# Side-chain swaps in a minibinder against a macro domain-containing protein

The target was a macro domain-containing protein.

Target sequence: MTPKITLHRGDITTDTQADAIVNAANNSLLGGGGVDGAIHRAAGPELLAECRTLNGCATGDAKATGGYQLPATYVIHTVGPVYHDGTRDEAELLASAYRRSIEVAAEIGAARVAFPSISTGVYRYPLAEAAQIAIQTVTAAMAQHPQVIEARFWLFSDQSFEAFDAALTTTADPRDR

Starting minibinder sequence: MIEFTEEELDELLDLASVYAAENLDDPEKVKIAEHVFKYVYGMRFGGYSEEDRKVAVAFALSQ

The predicted pose of the binder on its target:
């Protein structure tokens, strides 16, 4: 079965179809700006209280919490790399953040997983490259974890949506075009 | 004198995370980020040291 990847314009915190939503977190897991702040505000204060018990998260790794006041049952907190110039394993670390998120989803029984664009905000990962890594990595990880049946990407801007749409086209079998 | 909103505290965590990542080979700079994390943690869970506050304020002003 070909993995199902869908693209959505808007706010990931409004997803009523995902069992888990992925948070683009920092290593502390104690909140931040962008999607991290939106998730914490929508989930309510118990999310931060649980995050406190996790003692941070390494770059390229992911950890689960409850979703609290979010529609989703779980939040999967992952930490992508801060982009420098591509020479500090940023591509491998970004791929690892996506892969670990799918692995954690499989472990907790989340069949439908919503993703933001990891590292493309204040962490400065170039958007087109990040989108290619995201789509390729999630496609491969879902093939290894068939209990995860859909990855739902929530993309806040036209630019990010176009980048991920292009990545989906590139990853598709060219003979099926 | 300087008070941070919740949104500004969120931004401060992001800035400190970037700063630590950009300066991993400089323990003094990584320690600055640790002070910022400890300050925000203390603001949200009660109690922060004056040292952490001074470092976090100085860091914020440098950004």
């Amino acid at each position: 079965m070909t993995p199902k990847i869908t693209l959505h314009r808007g706010d990931i915190t409004t997803d009523t179809q995902a069992d888990a939503i992925v948070n683009a977190a920092n290593n502390s897991l104690l909140g931040g700006g962008g999607v991290d702040g939106a998730i914490h505000r929508a989930a309510g204060p118990e999310l931060l209280a649980e995050c406190r018990t996790l003692n941070g998260c390494a770059t390229g790794d992911a950890k689960a919490t409850g979703g609290y006041q979010l529609p989703a049952t779980y939040v999967i907190h992952t930490v992508g790399p801060v982009y420098h110039d591509g020479t500090r394993d940023e591509a491998e670390l970004l791929a690892s953040a996506y892969r670990r998120s799918i692995e954690v989803a499989a472990e907790i029984g989340a069949a439908r997983v919503a993703f933001p664009s990891i590292s493309t905000g204040v962490y400065r990962y170039p958007l087109a490259e990040a989108a290619q890594i995201a789509i390729q990595t999630v496609t491969a990880a879902m093939a290894q974890h068939p209990q995860v049946i859909e990855a739902r990407f929530w993309l806040f801007s036209d630019q990010s949506f176009e980048a991920f749409d292009a990545a989906l086209t590139t990853t598709a079998d060219p003979r099926d075009r | 004198m300087i008070e941070f909103t919740e949104e500004e505290l969120d931004e401060l965590l992001d800035l400190a995370s970037v700063y630590a990542a950009e300066n991993l080979d400089d323990p003094e700079k990584v320690k600055i980020a640790e002070h910022v994390f400890k300050y925000v943690y203390g603001m949200r869970f009660g109690g922060y040291s004056e040292e952490d506050r001074k470092v976090a304020v100085a860091f914020a002003l440098s950004q």

All structures and binding outcomes below were predicted from modeled complexes rather than measured.

## Round 1: L13G

Binder Leu13, in helix 1, rested against target Gly31. With L13G, the binder was predicted to bind more tightly than the starting design, and it became the parent, the best design so far and the base for further swaps.

The pose shifted, and Gly13 only grazed target Gly32 and Gly33. Binder Asp10 and Asp14 moved their packing from target Gly32 to Gly33, Asp10 gained a hydrogen bond to the target's Gly34 backbone, and binder Ala21 eased off target Val82. Removing the side chain probably let the helix settle against this glycine-rich loop.

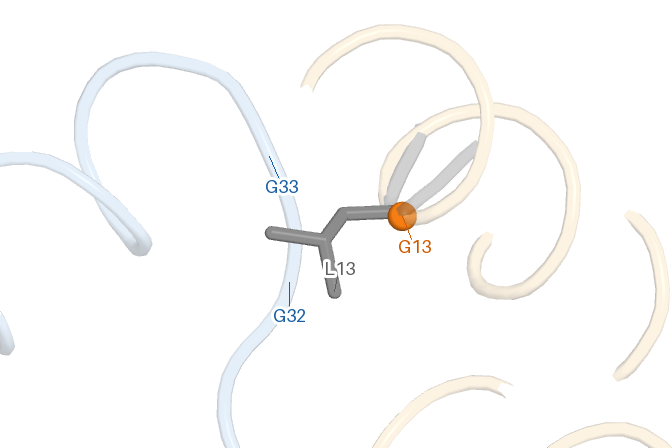
L13G near target Gly32 and Gly33, with the old binder laid onto the new pose (old side chain gray, new residue orange, target residues blue). Here and below, any dashes link polar atoms that lie close in one sampled model; the discussion ignores those that don't recur across predictions.

## Round 2: S17D

Binder Ser17, in helix 1, hydrogen-bonded to target Asn26 and packed against Asn26 and Tyr123. The S17D variant was predicted to bind far less strongly than the parent and was dropped.

Asp17 kept the Asn26 contacts and bonded to the target's Gly33 backbone, but it left target Tyr123, which binder Ala21 now touched. Its carboxylate lay near target Asp36, so repulsion likely outweighed the added bond.

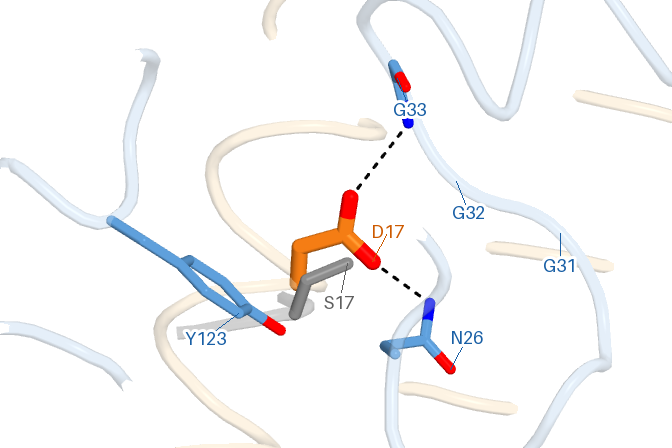
S17D beside target Asn26, Gly31 to Gly33, and Tyr123.

## Round 3: D14V/A21S

In helix 1, binder Asp14 packed against target Gly33 and Val122 and hydrogen-bonded to the Gly34 backbone, while binder Ala21 brushed target Asn27, Val82 and Tyr123. D14V/A21S left a much weaker predicted binder, and the parent was kept.

No reliable pose emerged. Valine cannot make the aspartate's hydrogen bond, a plausible cause, although the two swaps were not separated.

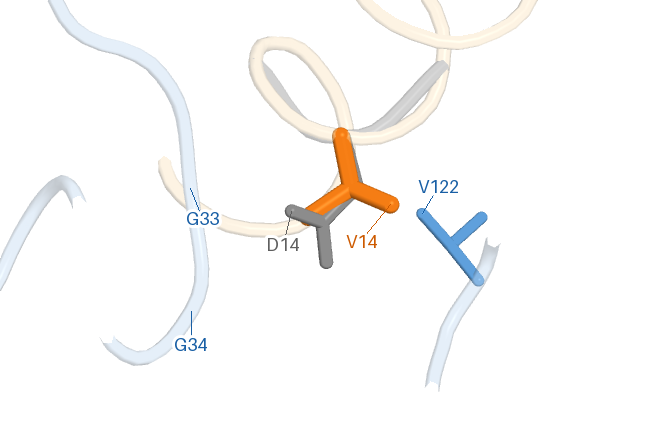
D14V laid onto the parent's pose, with target Gly33, Gly34 and Val122.

## Round 4: D14Y/V18L

This round changed binder Asp14, on the target's glycine-rich loop, together with binder Val18, which lay against target Val122 and Tyr123. Grafting D14Y/V18L onto the parent greatly loosened its predicted grip, and the pair was discarded.

The variant could not be placed with confidence. Both swaps added bulk and may have crowded the interface, but this round could not assign the loss to either.

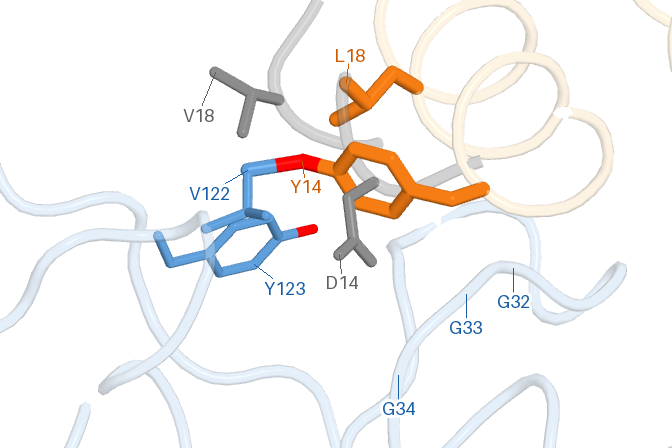
D14Y/V18L with target Gly32 to Gly34, Val122 and Tyr123.

## Round 5: L24S

Binder Leu24, in the loop between the helices, packed against target Asn27. When L24S was evaluated, the result was a far looser predicted binder than the parent, so leucine stayed.

Ser24 made no lasting contact with the target. Serine was probably too short and polar to cover the surface that leucine had covered.

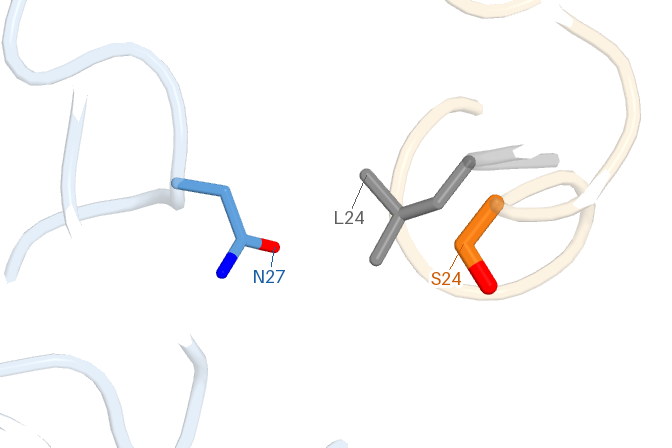
L24S next to target Asn27.

## Round 6: R44M

Binder Arg44, in helix 2, lay against target Arg41 despite their shared positive charge. The R44M variant was predicted to bind about as strongly as the parent and was not adopted.

Met44 still packed against target Arg41. Binder Tyr41 gained a hydrogen bond to the target's Pro45 backbone, and binder Phe45 reached target His40. Since removing the charge brought no clear benefit, packing by a long side chain seemed to matter more here.

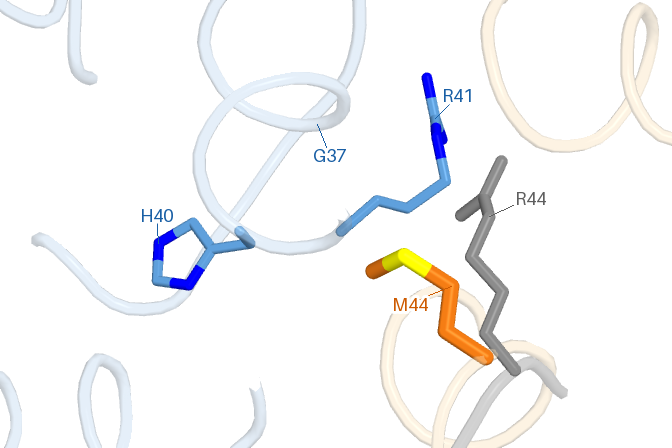
R44M with target Gly37, His40 and Arg41.

## Round 7: S17T

Binder Ser17, whose hydroxyl sat by target Asn26 and Tyr123, was swapped for threonine. S17T left the design a far weaker binder in the prediction, and serine was retained.

The modeled complex had no dependable pose. Threonine keeps the hydroxyl but adds a methyl branch, suggesting that the site had little spare room.

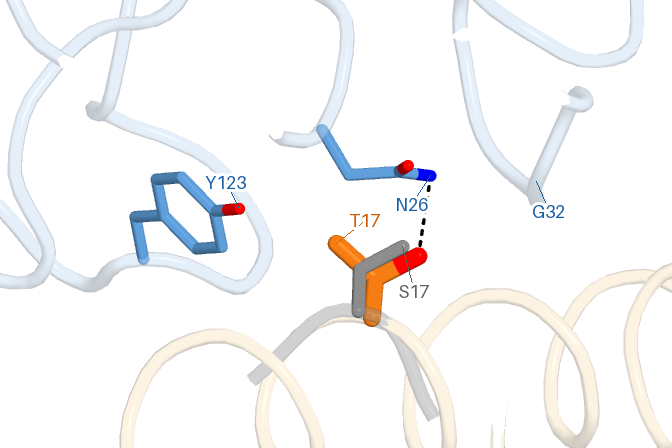
S17T among target Asn26, Gly32 and Tyr123.

## Round 8: D14Y

Binder Asp14, which touched target Gly33 and Val122 and bonded to the Gly34 backbone, was now changed alone. Adding D14Y to the parent sharply loosened its computed hold, and the swap was rejected.

The pose was again uncertain. This swap was therefore enough to produce a loss like that in round 4, probably because a large ring could not replace a compact carboxylate against the loop backbone.

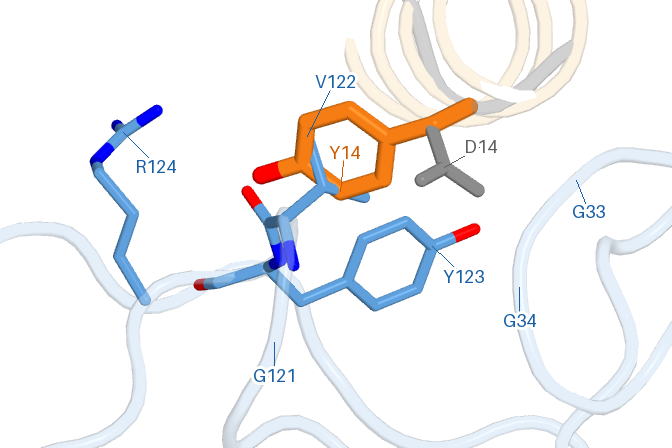
D14Y laid onto the parent's pose, with target Gly33, Gly34 and Gly121 to Arg124.

## Round 9: R44D

This swap reversed the charge of binder Arg44, which packed against target Arg41. The R44D design was predicted to be a much looser binder than the parent and was set aside.

No trustworthy pose was obtained, although opposite charges might have attracted. Given that methionine was tolerated, aspartate may have been too short and polar to preserve the packing.

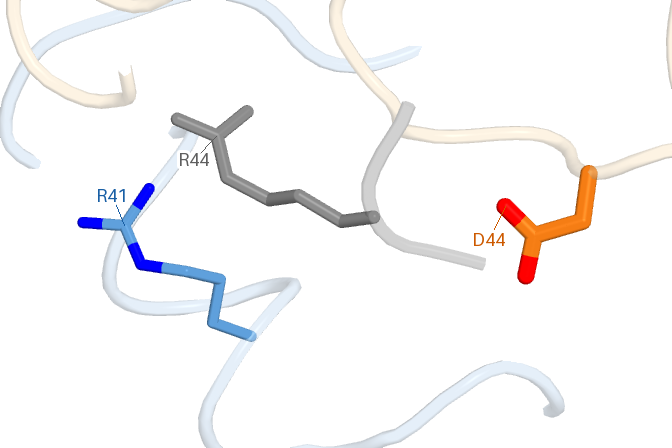
R44D laid onto the parent's pose, beside target Arg41.

## Round 10: V18K

Binder Val18 contacted target Val122 and Tyr123. In the prediction, the V18K variant bound about as strongly as the parent, which remained in place.

Lys18 kept both contacts and also reached target Val82. Its hydrocarbon stem likely stood in for valine, with no evident benefit from the extra reach.

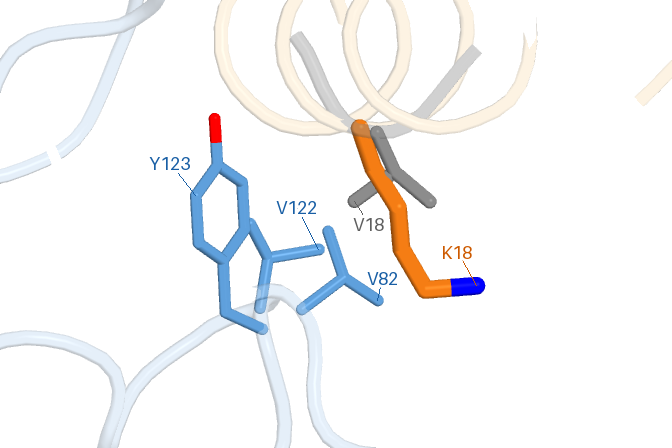
V18K with target Val82, Val122 and Tyr123.

## Round 11: E34V

Binder Glu34, in helix 2, leaned on target Leu30. E34V left a weaker predicted binder and was not carried forward.

Val34 still touched target Leu30. Elsewhere, binder Tyr41 gained packing against target Pro45, and binder Ser17 lost it against target Tyr123. These small changes did not clearly explain the decline.

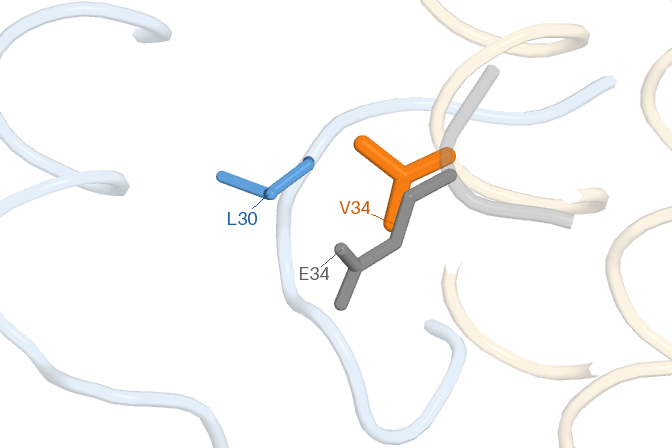
E34V beside target Leu30.

## Round 12: A20L

Binder Ala20, in helix 1, had no persistent contact with the target. Grafting A20L onto the parent greatly improved its predicted grip, and this variant became the new parent.

Leu20 packed along target Asn26, Asn27 and Ser28. The longer side chain apparently filled a gap that alanine could not span. Even a polar loop offers backbone and side-chain carbons for such packing.

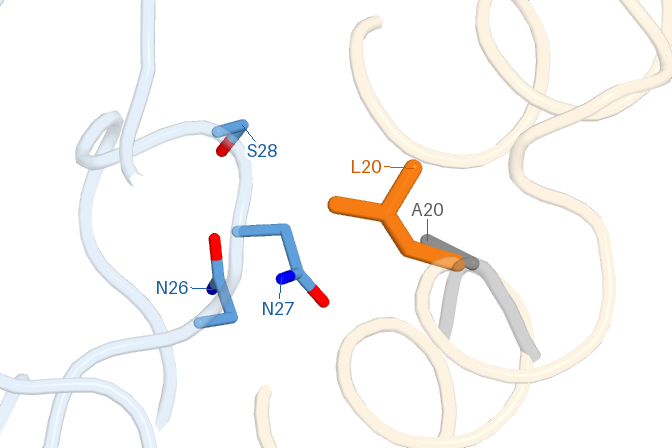
A20L with target Asn26, Asn27 and Ser28.

## Round 13: S17E/F37Y

Binder Ser17 contacted target Asn26 and Tyr123, and binder Phe37, in helix 2, lay against target Asn26, Ser28, Leu30 and Gly32. The S17E/F37Y variant was predicted to bind far less strongly than the parent and was dropped.

Both new residues hydrogen-bonded to target Asn26, but Glu17 left target Tyr123 and sat near Asp36, while Tyr37 left target Leu30 and Gly32. Binder Asp10 and Asp14 lost their packing against target Gly33, and Asp10 lost its salt bridge to target Arg41. Repulsion like that suggested in round 2 may have contributed, though neither swap was isolated.

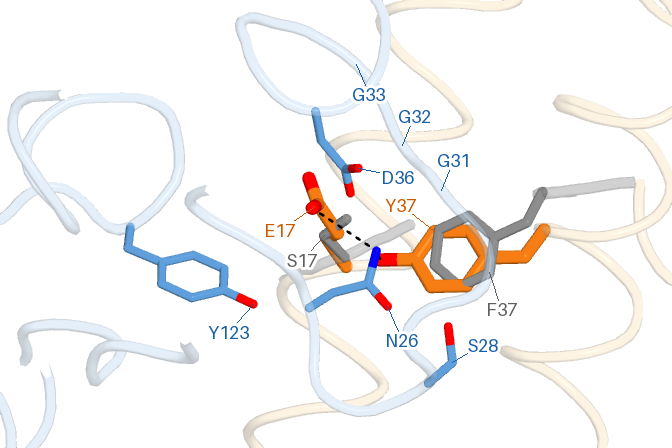
S17E/F37Y with target Asn26, Ser28, Gly31 to Gly33, Asp36 and Tyr123.

## Round 14: L20V/F45R

Binder Leu20 covered target Asn26 to Ser28, and binder Phe45, in helix 2, packed against target Arg41. L20V/F45R left the binder weaker by prediction, and the parent stood.

Val20 no longer reached target Asn26, and Arg45 traded packing for a hydrogen bond to the target's Arg41 backbone. Binder Tyr41 moved from target Leu48 to Arg41, binder Ser17 and Phe37 lost target Tyr123 and Ser28 respectively, and binder Lys38 approached the like-charged target Arg52. Reduced packing from either swap could have been responsible.

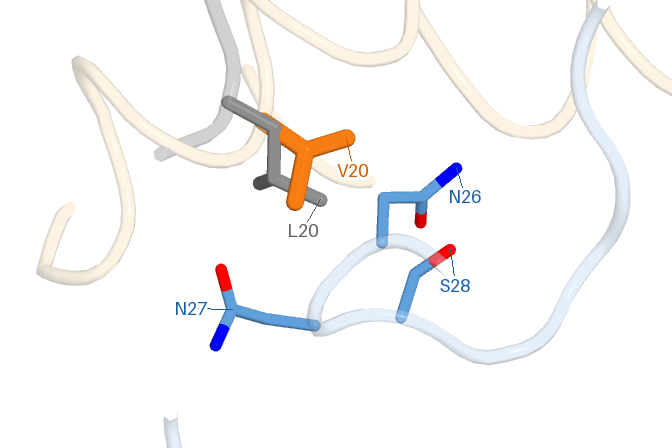
L20V with target Asn26, Asn27 and Ser28.

## Round 15: L20Y

Binder Leu20, lying along target Asn26 to Ser28, was next changed alone. With L20Y, the design was a looser predicted binder than the parent, so leucine was kept.

Tyr20 touched target Asn27 and Ser28 but, like valine, missed Asn26. Shape therefore seemed more important than size at this position.

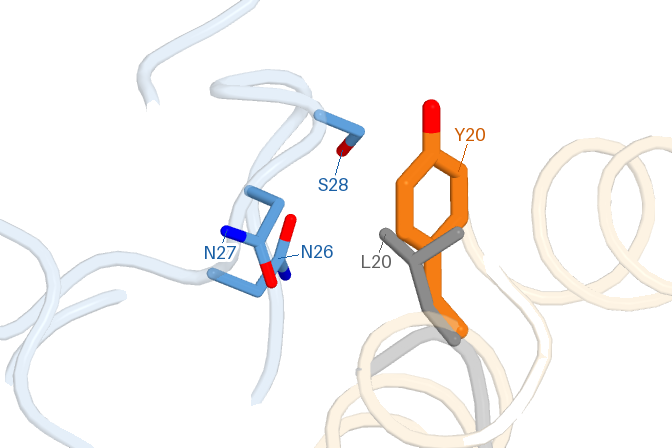
L20Y with target Asn26, Asn27 and Ser28.

## Round 16: D10S

Binder Asp10, in helix 1, packed against target Gly33 and formed a salt bridge with target Arg41. Placing D10S on the parent severely loosened its modeled grip, and the swap was discarded.

The variant had no well-defined pose. Serine was probably too short to reach target Arg41, and it offered no charge to attract it from a distance.

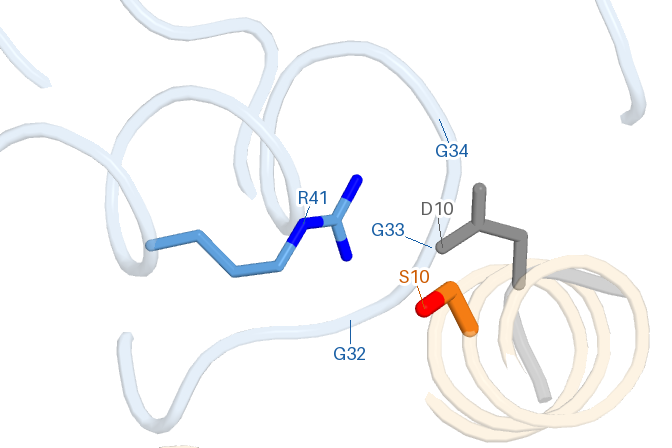
D10S laid onto the parent's pose, with target Gly32 to Gly34 and Arg41.

## Round 17: F37Y/F45E

Binder Phe37 rested on target Asn26, Ser28, Leu30 and Gly32, and binder Phe45 on target Arg41. The F37Y/F45E variant was computed to bind much less strongly than the parent and was not kept.

Tyr37 retained those contacts, added target Gly31 and hydrogen-bonded to Asn26, whereas Glu45 made no stable contact. Losing the ring at position 45 was a plausible cause, but a cost from the Tyr37 hydroxyl could not be excluded.

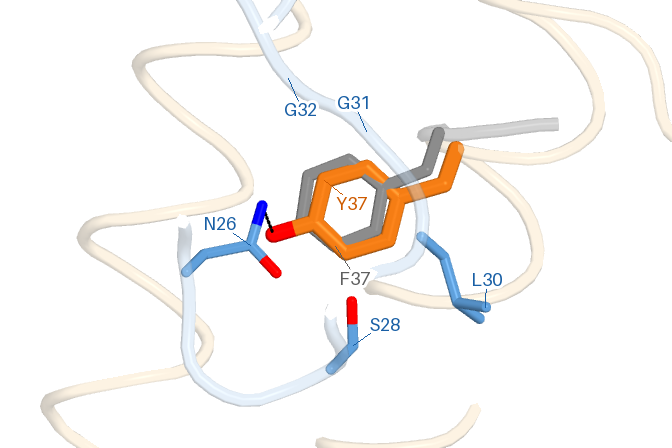
F37Y with target Asn26, Ser28 and Leu30 to Gly32.

## Round 18: D10Q/R44Y

Binder Asp10 touched target Gly33 and paired with target Arg41, against which binder Arg44 also packed. When D10Q/R44Y was evaluated, the result was a tighter predicted binder than the parent, and both swaps were kept.

Gln10 hydrogen-bonded to target Arg41 and the Gly34 backbone. Tyr44 packed against target Arg41 without repelling it, and binder Phe45 gained contact with target His40. Neutral hydrogen bonding and aromatic packing apparently made up for the salt bridge, although neither swap could be credited alone.

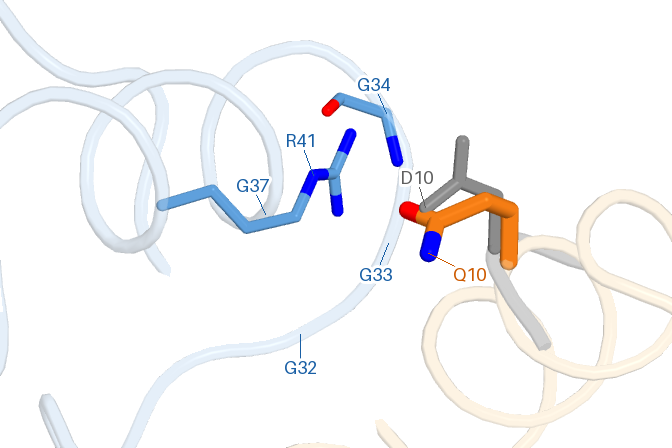
D10Q with target Gly32 to Gly34, Gly37 and Arg41.

## The D10Q/L13G/A20L/R44Y design

The best design overall carried these four swaps. It had a confidently modeled interface and was predicted to bind far more tightly than the starting design.

Final sequence: MIEFTEEELQELGDLASVYLAENLDDPEKVKIAEHVFKYVYGMYFGGYSEEDRKVAVAFALSQ

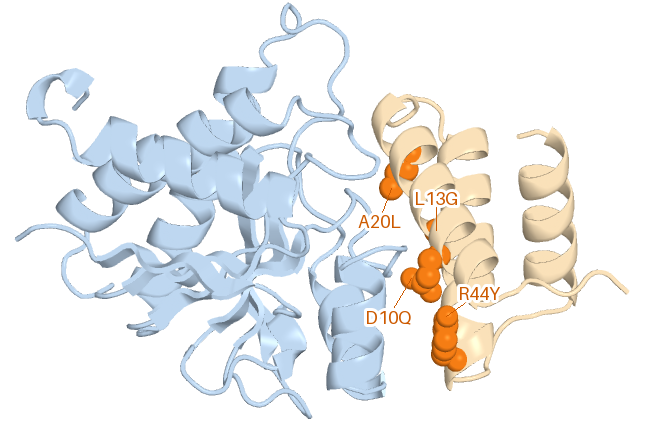
The whole final complex, with the target pale blue, the binder pale orange and side chains that differ from the start as orange spheres.

## What the predictions favored

Along binder helix 1, the predictions favored a close fit to the target's glycine-rich loop and its neighbors: glycine rather than leucine at 13, aspartate at 14 to bond with the backbone, and a small serine at 17 beside target Asn26. Binder position 10 suited a polar side chain long enough to reach target Arg41, and position 18 accepted valine or lysine against target Val122 and Tyr123. Leucines at binder positions 20 and 24 were preferred for covering the loop around target Asn27.

On helix 2, the favored design kept binder Glu34 and Phe37 against target Leu30, and set binder Tyr41, Tyr44 and Phe45 around target His40 and Arg41. Binder position 44 tolerated long or aromatic side chains.

In the binder, the predictions disfavored serine at 10 or 24, tyrosine at 14 or 20, an acidic or branched residue at 17, valine at 34 and aspartate at 44. Tyrosine at 37 and charged residues at 45 appeared only in unfavorable pairs, so the case against them was less certain.